# Mutating a minibinder against a PIN family toxin

The target is a putative PIN family toxin component of a toxin-antitoxin system from a Thermoplasmatota archaeon.

Target sequence: MITVFIDTNVIISGMFFSGLEAKILDSRELKLVSTNICREETLEVVERKFEDLSSRSLEKVLDEVEEALMDIEVVEGYREKMGVSKRCVEGENDRKVLAAVLSYEPDYFVTGDGDFHNEEVEERVEIIESRELLEKVK

Starting binder sequence: MTKLERFGERIRLSAIEELDKISKKFGIDLEDDKKSIREQYEVFLKNPDLKEDLILGVFSTVDKIAAEN

Predicted structure:
Amino acid sequence: MITVFIDTNVIISGMFFSGLEAKILDSRELKLVSTNICREETLEVVERKFEDLSSRSLEKVLDEVEEALMDIEVVEGYREKMGVSKRCVEGENDRKVLAAVLSYEPDYFVTGDGDFHNEEVEERVEIIESRELLEKVK
Amino acid sequence: MTKLERFGERIRLSAIEELDKISKKFGIDLEDDKKSIREQYEVFLKNPDLKEDLILGVFSTVDKIAAEN
Repeated sequence: MITVFIDTNVIISGMFFSGLEAKILDSRELKLVSTNICREETLEVVERKFEDLSSRSLEKVLDEVEEALMDIEVVEGYREKMGVSKRCVEGENDRKVLAAVLSYEPDYFVTGDGDFHNEEVEERVEIIESRELLEKVK
Repeated sequence: MTKLERFGERIRLSAIEELDKISKKFGIDLEDDKKSIREQYEVFLKNPDLKEDLILGVFSTVDKIAAEN
């Protein structure tokens, strides 16, 4: 089974739009993995998108988002790769996400964050575009 | 059913449930408001990219009804 590490932008795009990321989230042939950092960022983005709703209605929306996230495995280990990740990217959260990617060693990393598209990262993990990934799973 | 469609369906059901709770608690007829939510869901089914609009529309309706009672 192909293992794919996905970040917050991929999760949000797949949940709210009918594009390629939605097909990735819906695939039964991919093992989807992320971090608790990306999970929490997803919830924060949703909170901001719907901040004008009442607290009760927002709670209902967040409950449904959390239900939709249950199929994505959350991995915790990243500390051993923080040194390497600090050399590759500058943002603190990006460093933690990359460290988790490098610790998990997925088959592919799909990301909507351009900060990961650099030679240092690409030497250590295979970043693949959503379209190319979907071509590998029928 | 795709995950995208399932998420939209759960949003519709959650909003309907909230209206049912309000209707029962205050003894008011909310069938027109439930119909409006179902119509918004039908629009979403034809264009799933409108999921944010679906969420805002159905829960704004719930919030308005809750505020009025």

Every structure and effect on binding described here is a computed prediction, not a measurement.

## 1. Mutant p.Ile55Leu

In the starting binder, our first parent sequence, Ile55 of helix 3 rests against target Phe50 and Val61. Is p.Ile55Leu harmful or helpful to the complex?

Very harmful, the prediction says. Leucine reaches the same residues, so the contacts do not explain the loss, though isoleucine's branching may fit better.

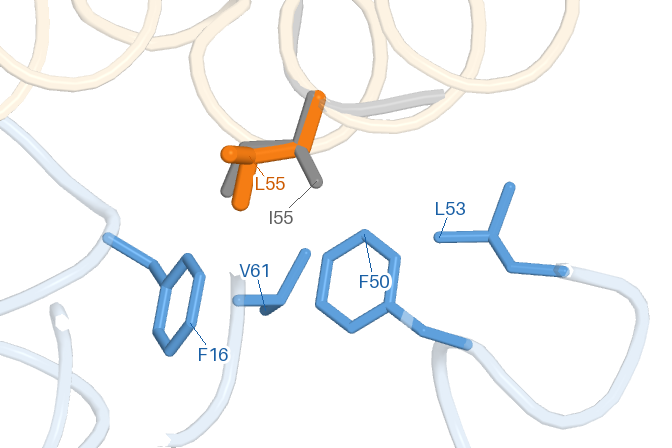
Binder p.Ile55Leu near target Phe50 and Val61, with the old side chain gray, the new one orange and target residues blue. Only one of the repeated predictions is pictured each time, with dashes for its possible hydrogen bonds; the text counts only contacts that most of the models share.

## 2. Mutant p.Lys3Glu

Binder Lys3, in helix 1, forms a salt bridge with target Asp71 and hydrogen-bonds through its backbone to target Asp26. If the budget covers only improvements, does p.Lys3Glu qualify?

It doesn't; predicted binding falls sharply. The backbone bond survives, but glutamate puts a negative charge beside these aspartates, probably turning attraction into repulsion.

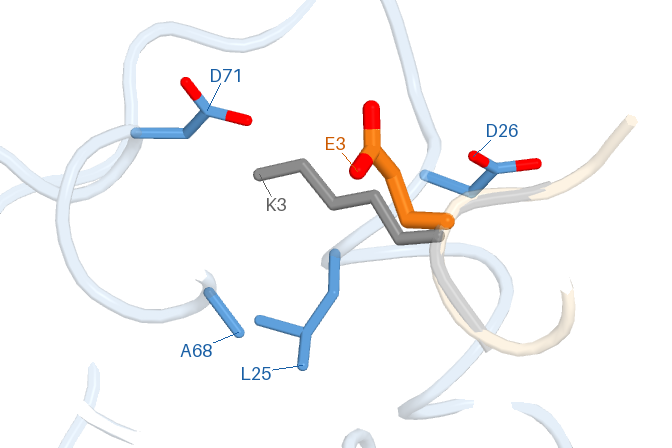
Binder p.Lys3Glu near target Asp26 and Asp71.

## 3. Mutant p.Phe7Leu

Binder Phe7, in helix 1, lies against target Met15, Glu64 and Val65. Is the effect of p.Phe7Leu on predicted affinity positive, negative or null?

Negative. Leucine keeps only Glu64, and binder Lys51 also leaves target Met15. Despite new contacts elsewhere, the smaller side chain seems to fill this patch poorly.

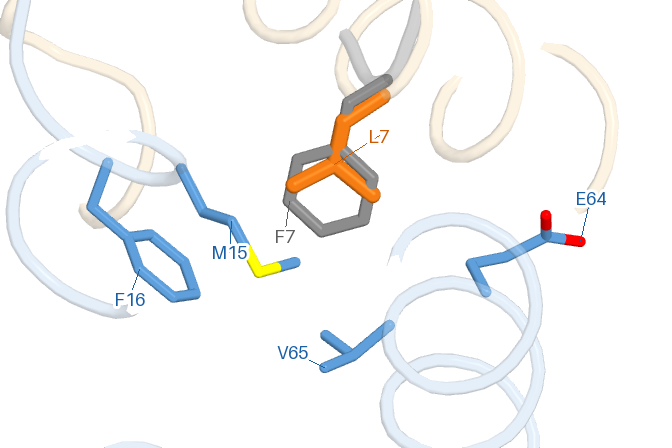
Binder p.Phe7Leu near target Met15, Glu64 and Val65.

## 4. Mutant p.Arg10Met

Binder Arg10, in helix 1, touches target Glu67 and forms a salt bridge with target Glu64. Does p.Arg10Met harm or help the complex?

Neither; it is predicted to be roughly neutral, and the parent sequence stays. Methionine only grazes Glu64, suggesting that the salt bridge adds little.

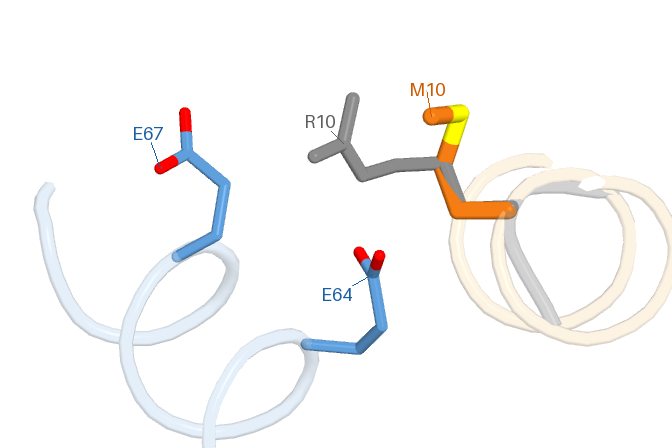
Binder p.Arg10Met near target Glu64 and Glu67.

## 5. Mutant p.Glu52Trp

Binder Glu52, in helix 3, pairs with the charge of target Lys49 and touches target Phe50. Does p.Glu52Trp qualify as an improvement?

It doesn't; modelled binding goes down. Tryptophan spreads over target Phe16, Phe17, Val46, Lys49 and Phe50, but the salt bridge goes and binder Lys51 loses its hold on target Met15. These losses may outweigh the added hydrophobic contact.

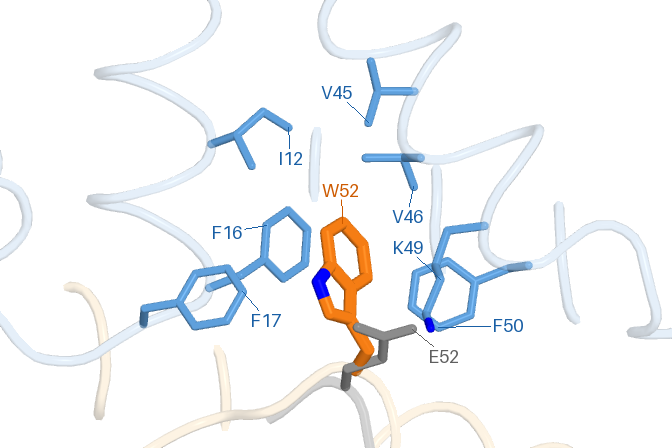
Binder p.Glu52Trp near target Phe16, Phe17, Val46, Lys49 and Phe50.

## 6. Mutant p.Asp49Tyr

Binder Asp49, in a loop, hydrogen-bonds to the backbone and side chain of target Ser18. Is the computed effect of p.Asp49Tyr on affinity positive, negative or null?

Negative. Tyrosine touches Ser18 without those bonds, which probably depend on a short hydrogen-bond acceptor.

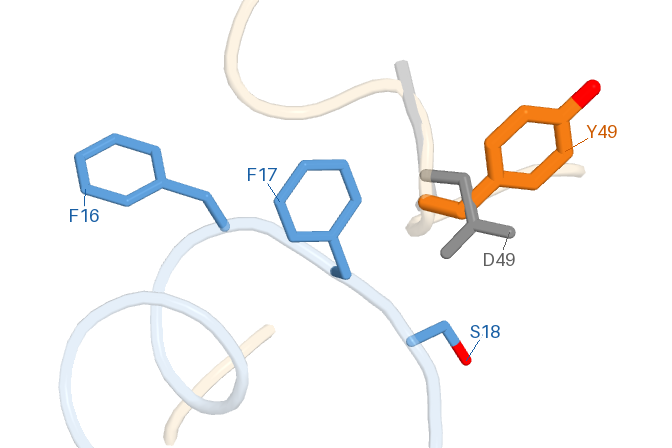
Binder p.Asp49Tyr near target Phe17 and Ser18.

## 7. Mutant p.Leu56Ile

Binder Leu56, in helix 3, meets target Phe50 and Leu53. Is p.Leu56Ile harmful or helpful?

Neither; predicted binding is about the same, and leucine stays. Isoleucine keeps Phe50 but loses Leu53, so that contact appears dispensable here.

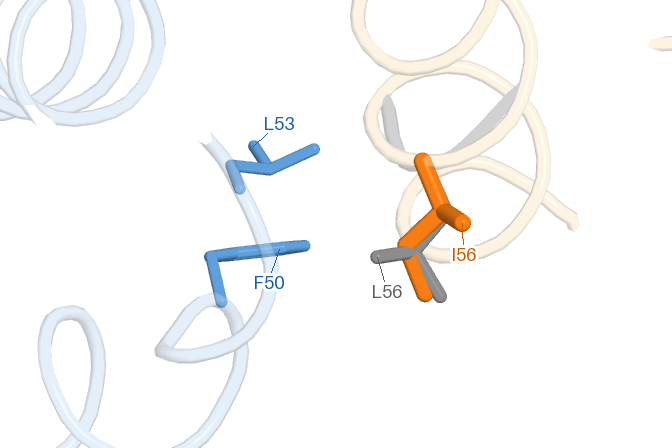
Binder p.Leu56Ile near target Phe50 and Leu53.

## 8. Mutant p.Ile55Gln

Binder Ile55 sits against target Phe50 and Val61. Would p.Ile55Gln earn a place in a budget reserved for gains?

No; predicted binding drops. Glutamine leaves both and merely brushes target Phe16, while binder Asp49 and Lys51 lose their hydrogen bonds to the target backbone. A polar amide probably suits this hydrophobic patch poorly, although leucine's larger loss suggests that shape matters too.

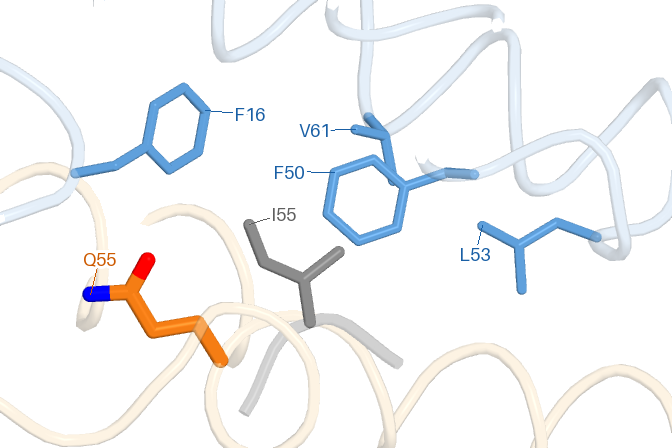
Binder p.Ile55Gln near target Phe16, Phe50 and Val61.

## 9. Mutant p.Arg10Gly

Binder Arg10 reaches target Glu64 and Glu67. Is the effect of p.Arg10Gly on modelled affinity positive, negative or null?

Essentially null, so arginine stays. Glycine hardly reaches Glu64, which gains a hydrogen bond from binder Ser14. That may compensate, but the methionine mutant also points to a tolerant position.

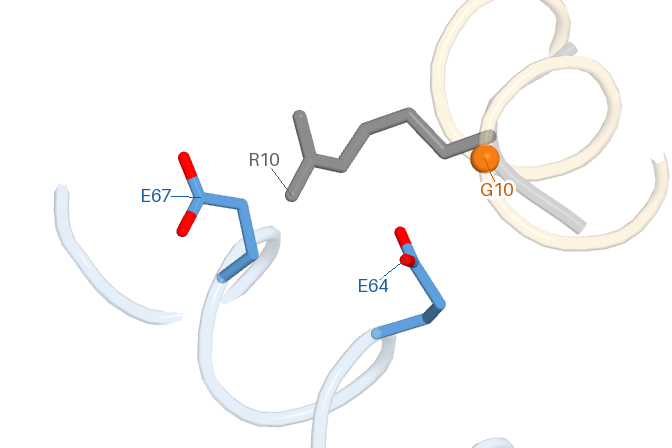
Binder p.Arg10Gly near target Glu64 and Glu67.

## 10. Mutant p.Val62Ala

Binder Val62, in helix 3, makes only glancing contact with target Ser57. Does p.Val62Ala help or harm the complex?

It greatly harms predicted binding. Alanine has no lasting contact with the target; elsewhere, binder Lys51 loses its hydrogen bond to target Met15 and binder Ile55 gains target Phe16. These shifts hardly explain so large a loss. Valine may support the binder's own fold.

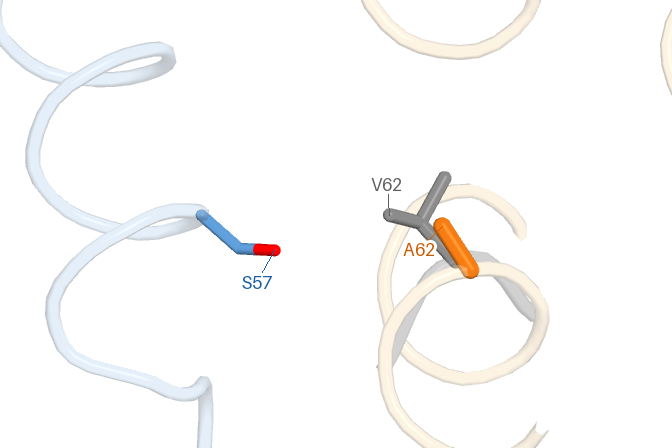
Binder p.Val62Ala near target Ser57.

## 11. Mutant p.Phe7Ile

Binder Phe7 covers target Met15, Glu64 and Val65. If only improvements count, does p.Phe7Ile qualify?

It doesn't; computed binding falls steeply. Isoleucine gives up all these partners and touches target Ala68 instead. Like leucine, it apparently cannot match the reach and flat face of the ring.

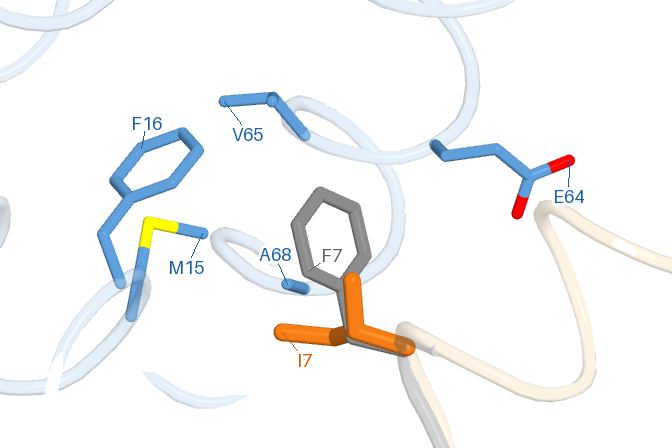
Binder p.Phe7Ile near target Met15, Glu64, Val65 and Ala68.

## 12. Mutant p.Asp49Leu

Binder Asp49 holds target Ser18 through hydrogen bonds. Is p.Asp49Leu positive, negative or null for predicted affinity?

Negative. Leucine touches Ser18 but its side chain cannot hydrogen-bond, and binder Leu4 loses contact with that serine. Together with the tyrosine mutant, this suggests that packing cannot replace the polar interaction.

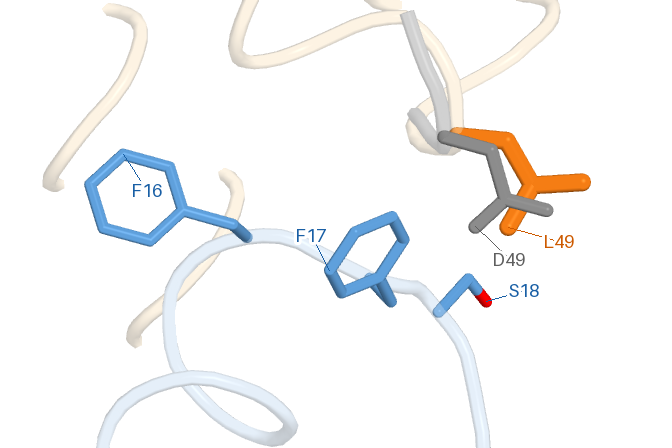
Binder p.Asp49Leu near target Phe17 and Ser18.

## 13. Mutant p.Leu4Phe

Binder Leu4, in helix 1, leans on target Phe16 and Ser18. Is p.Leu4Phe harmful or helpful to the complex?

Helpful, by prediction, and the mutation enters the parent sequence. Phenylalanine keeps those partners and adds target Met15, Phe17 and Ala22. The ring probably fills a largely hydrophobic space that leucine only partly occupies.

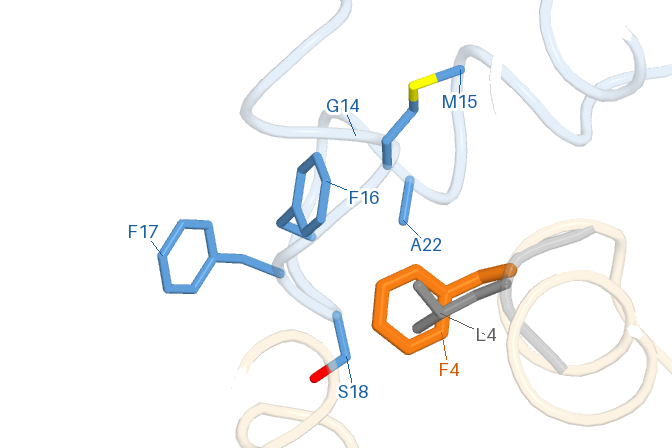
Binder p.Leu4Phe near target Met15, Phe16, Phe17, Ser18 and Ala22.

## 14. Mutant p.Lys51Met

In the new parent sequence, Lys51 of helix 3 touches target Phe16 and hydrogen-bonds to the backbone of target Met15. On a budget for gains alone, does p.Lys51Met qualify?

It qualifies; predicted binding goes up, and Met51 joins Phe4 in the parent sequence. Methionine keeps Phe16 but loses the hydrogen bond, and binder Asp49 loses its bond to the side chain of target Ser18. The contacts alone do not explain the gain; perhaps an uncharged side chain is cheaper to bury here.

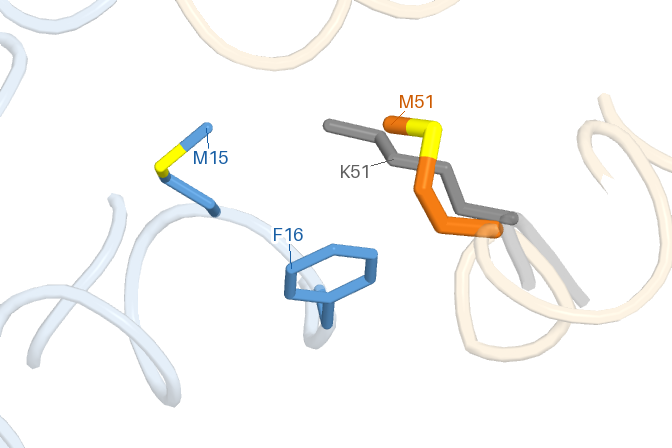
Binder p.Lys51Met near target Met15 and Phe16.

## 15. Mutant p.Phe7Trp

Binder Phe7 still contacts target Met15, Glu64 and Val65. Is the expected effect of p.Phe7Trp on affinity positive, negative or null?

Negative. Tryptophan keeps these partners, adds target Phe16 and Ala68, and hydrogen-bonds to the Met15 backbone. The extra contacts leave the loss unexplained, but the site may suit phenylalanine's size, since smaller and larger replacements both fare worse.

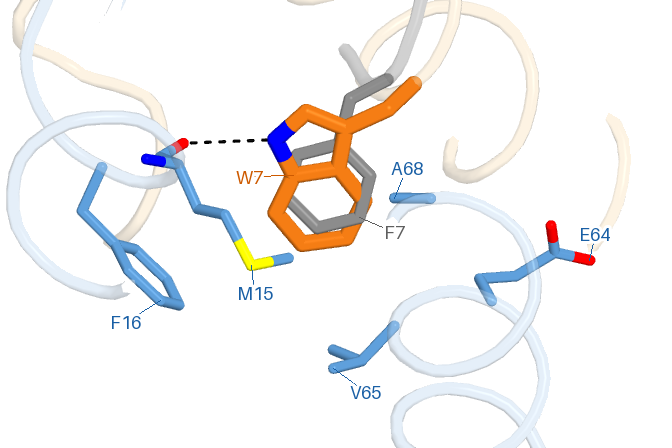
Binder p.Phe7Trp near target Met15, Phe16, Glu64, Val65 and Ala68.

## 16. Mutant p.Lys21Leu

Binder Lys21, in helix 1, lies near another positive charge, target Lys60. Does p.Lys21Leu harm or help?

Neither; modelled binding hardly moves, and lysine stays. Leucine removes the charge and just skims target Arg56, so any repulsion is probably weak.

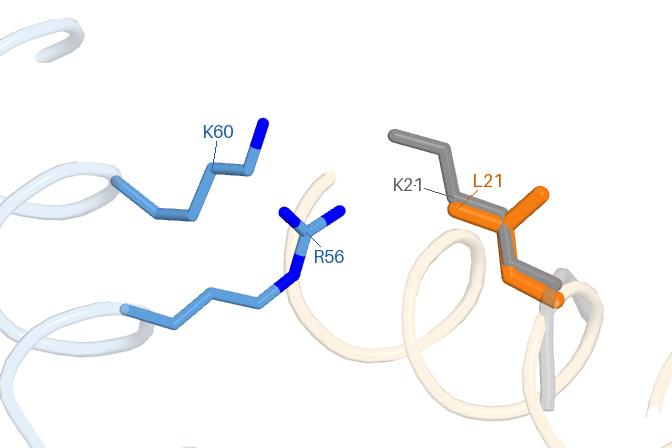
Binder p.Lys21Leu near target Arg56 and Lys60.

## 17. Mutant p.Phe4Tyr

Binder Phe4 nestles against target Met15 through Ser18, and Ala22. Does p.Phe4Tyr qualify as an improvement?

It doesn't; predicted binding is flat, and phenylalanine stays. Tyrosine keeps the packing and adds hydrogen bonds to the backbone of target Phe16 and Ser18. These may only repay the cost of stripping water from its hydroxyl.

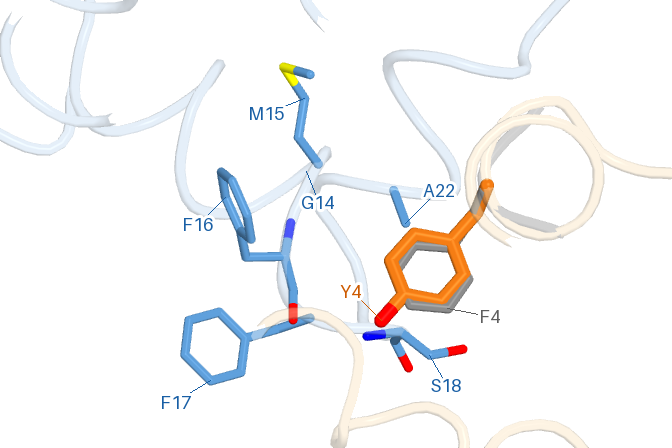
Binder p.Phe4Tyr near target Met15, Phe16, Phe17, Ser18 and Ala22.

## 18. Mutant p.Phe59Ala

Binder Phe59, in helix 3, spans target Leu53, Ser57, Lys60 and Val61. Is the effect of p.Phe59Ala on computed affinity positive, negative or null?

Strongly negative. Alanine retains only Leu53, and packing is also lost between binder Glu18 and target Lys60, and between binder Glu52 and target Lys49. The ring likely anchors this part of the interface.

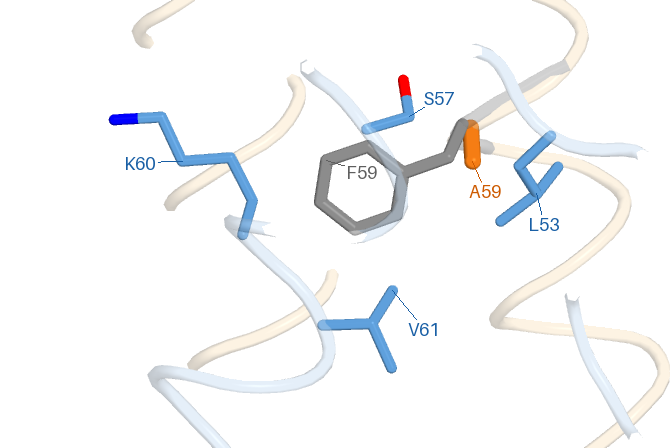
Binder p.Phe59Ala near target Leu53, Ser57, Lys60 and Val61.

## What this target wants

The best design carries p.Leu4Phe and p.Lys51Met. It is predicted to bind far better than the start, with a confidently modelled interface.

Final binder sequence: MTKFERFGERIRLSAIEELDKISKKFGIDLEDDKKSIREQYEVFLKNPDLMEDLILGVFSTVDKIAAEN

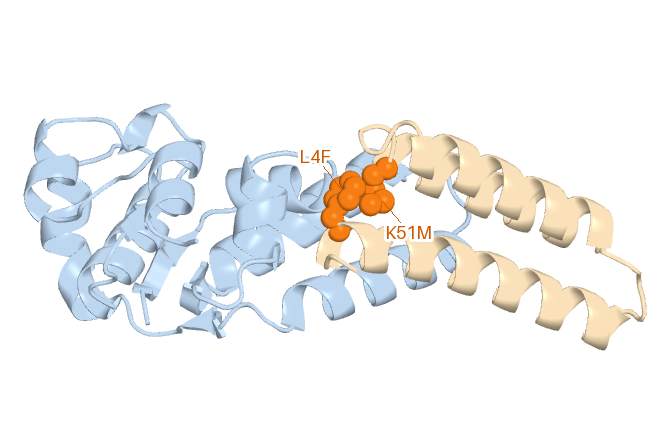
The final complex, with the target pale blue, the binder pale orange and the changed binder side chains, Phe4 and Met51, as orange spheres.

The predictions favor a closely fitted hydrophobic face on the binder: phenylalanine or tyrosine at position 4, phenylalanine at 7 and 59, methionine over lysine at 51, and isoleucine at 55. Together these cover target Met15, Phe16, Phe50 and Val61. Binder Val62 also appears important, despite scant contact.

Around that face, they favor binder Lys3 beside target Asp26 and Asp71, binder Asp49 at target Ser18, and binder Glu52 opposite target Lys49. Binder positions 10, 21 and 56 tolerate the mutations tried. The salt bridges of binder Glu18 and hydrogen bonds of binder Asp63 remain untested.

The predictions argue against reversing the binder's charge at 3, resizing the ring at 7, removing it at 59, shrinking 62, or trading the acids at 49 and 52 for bulkier uncharged residues. At 55, even a change as modest as leucine is one to avoid.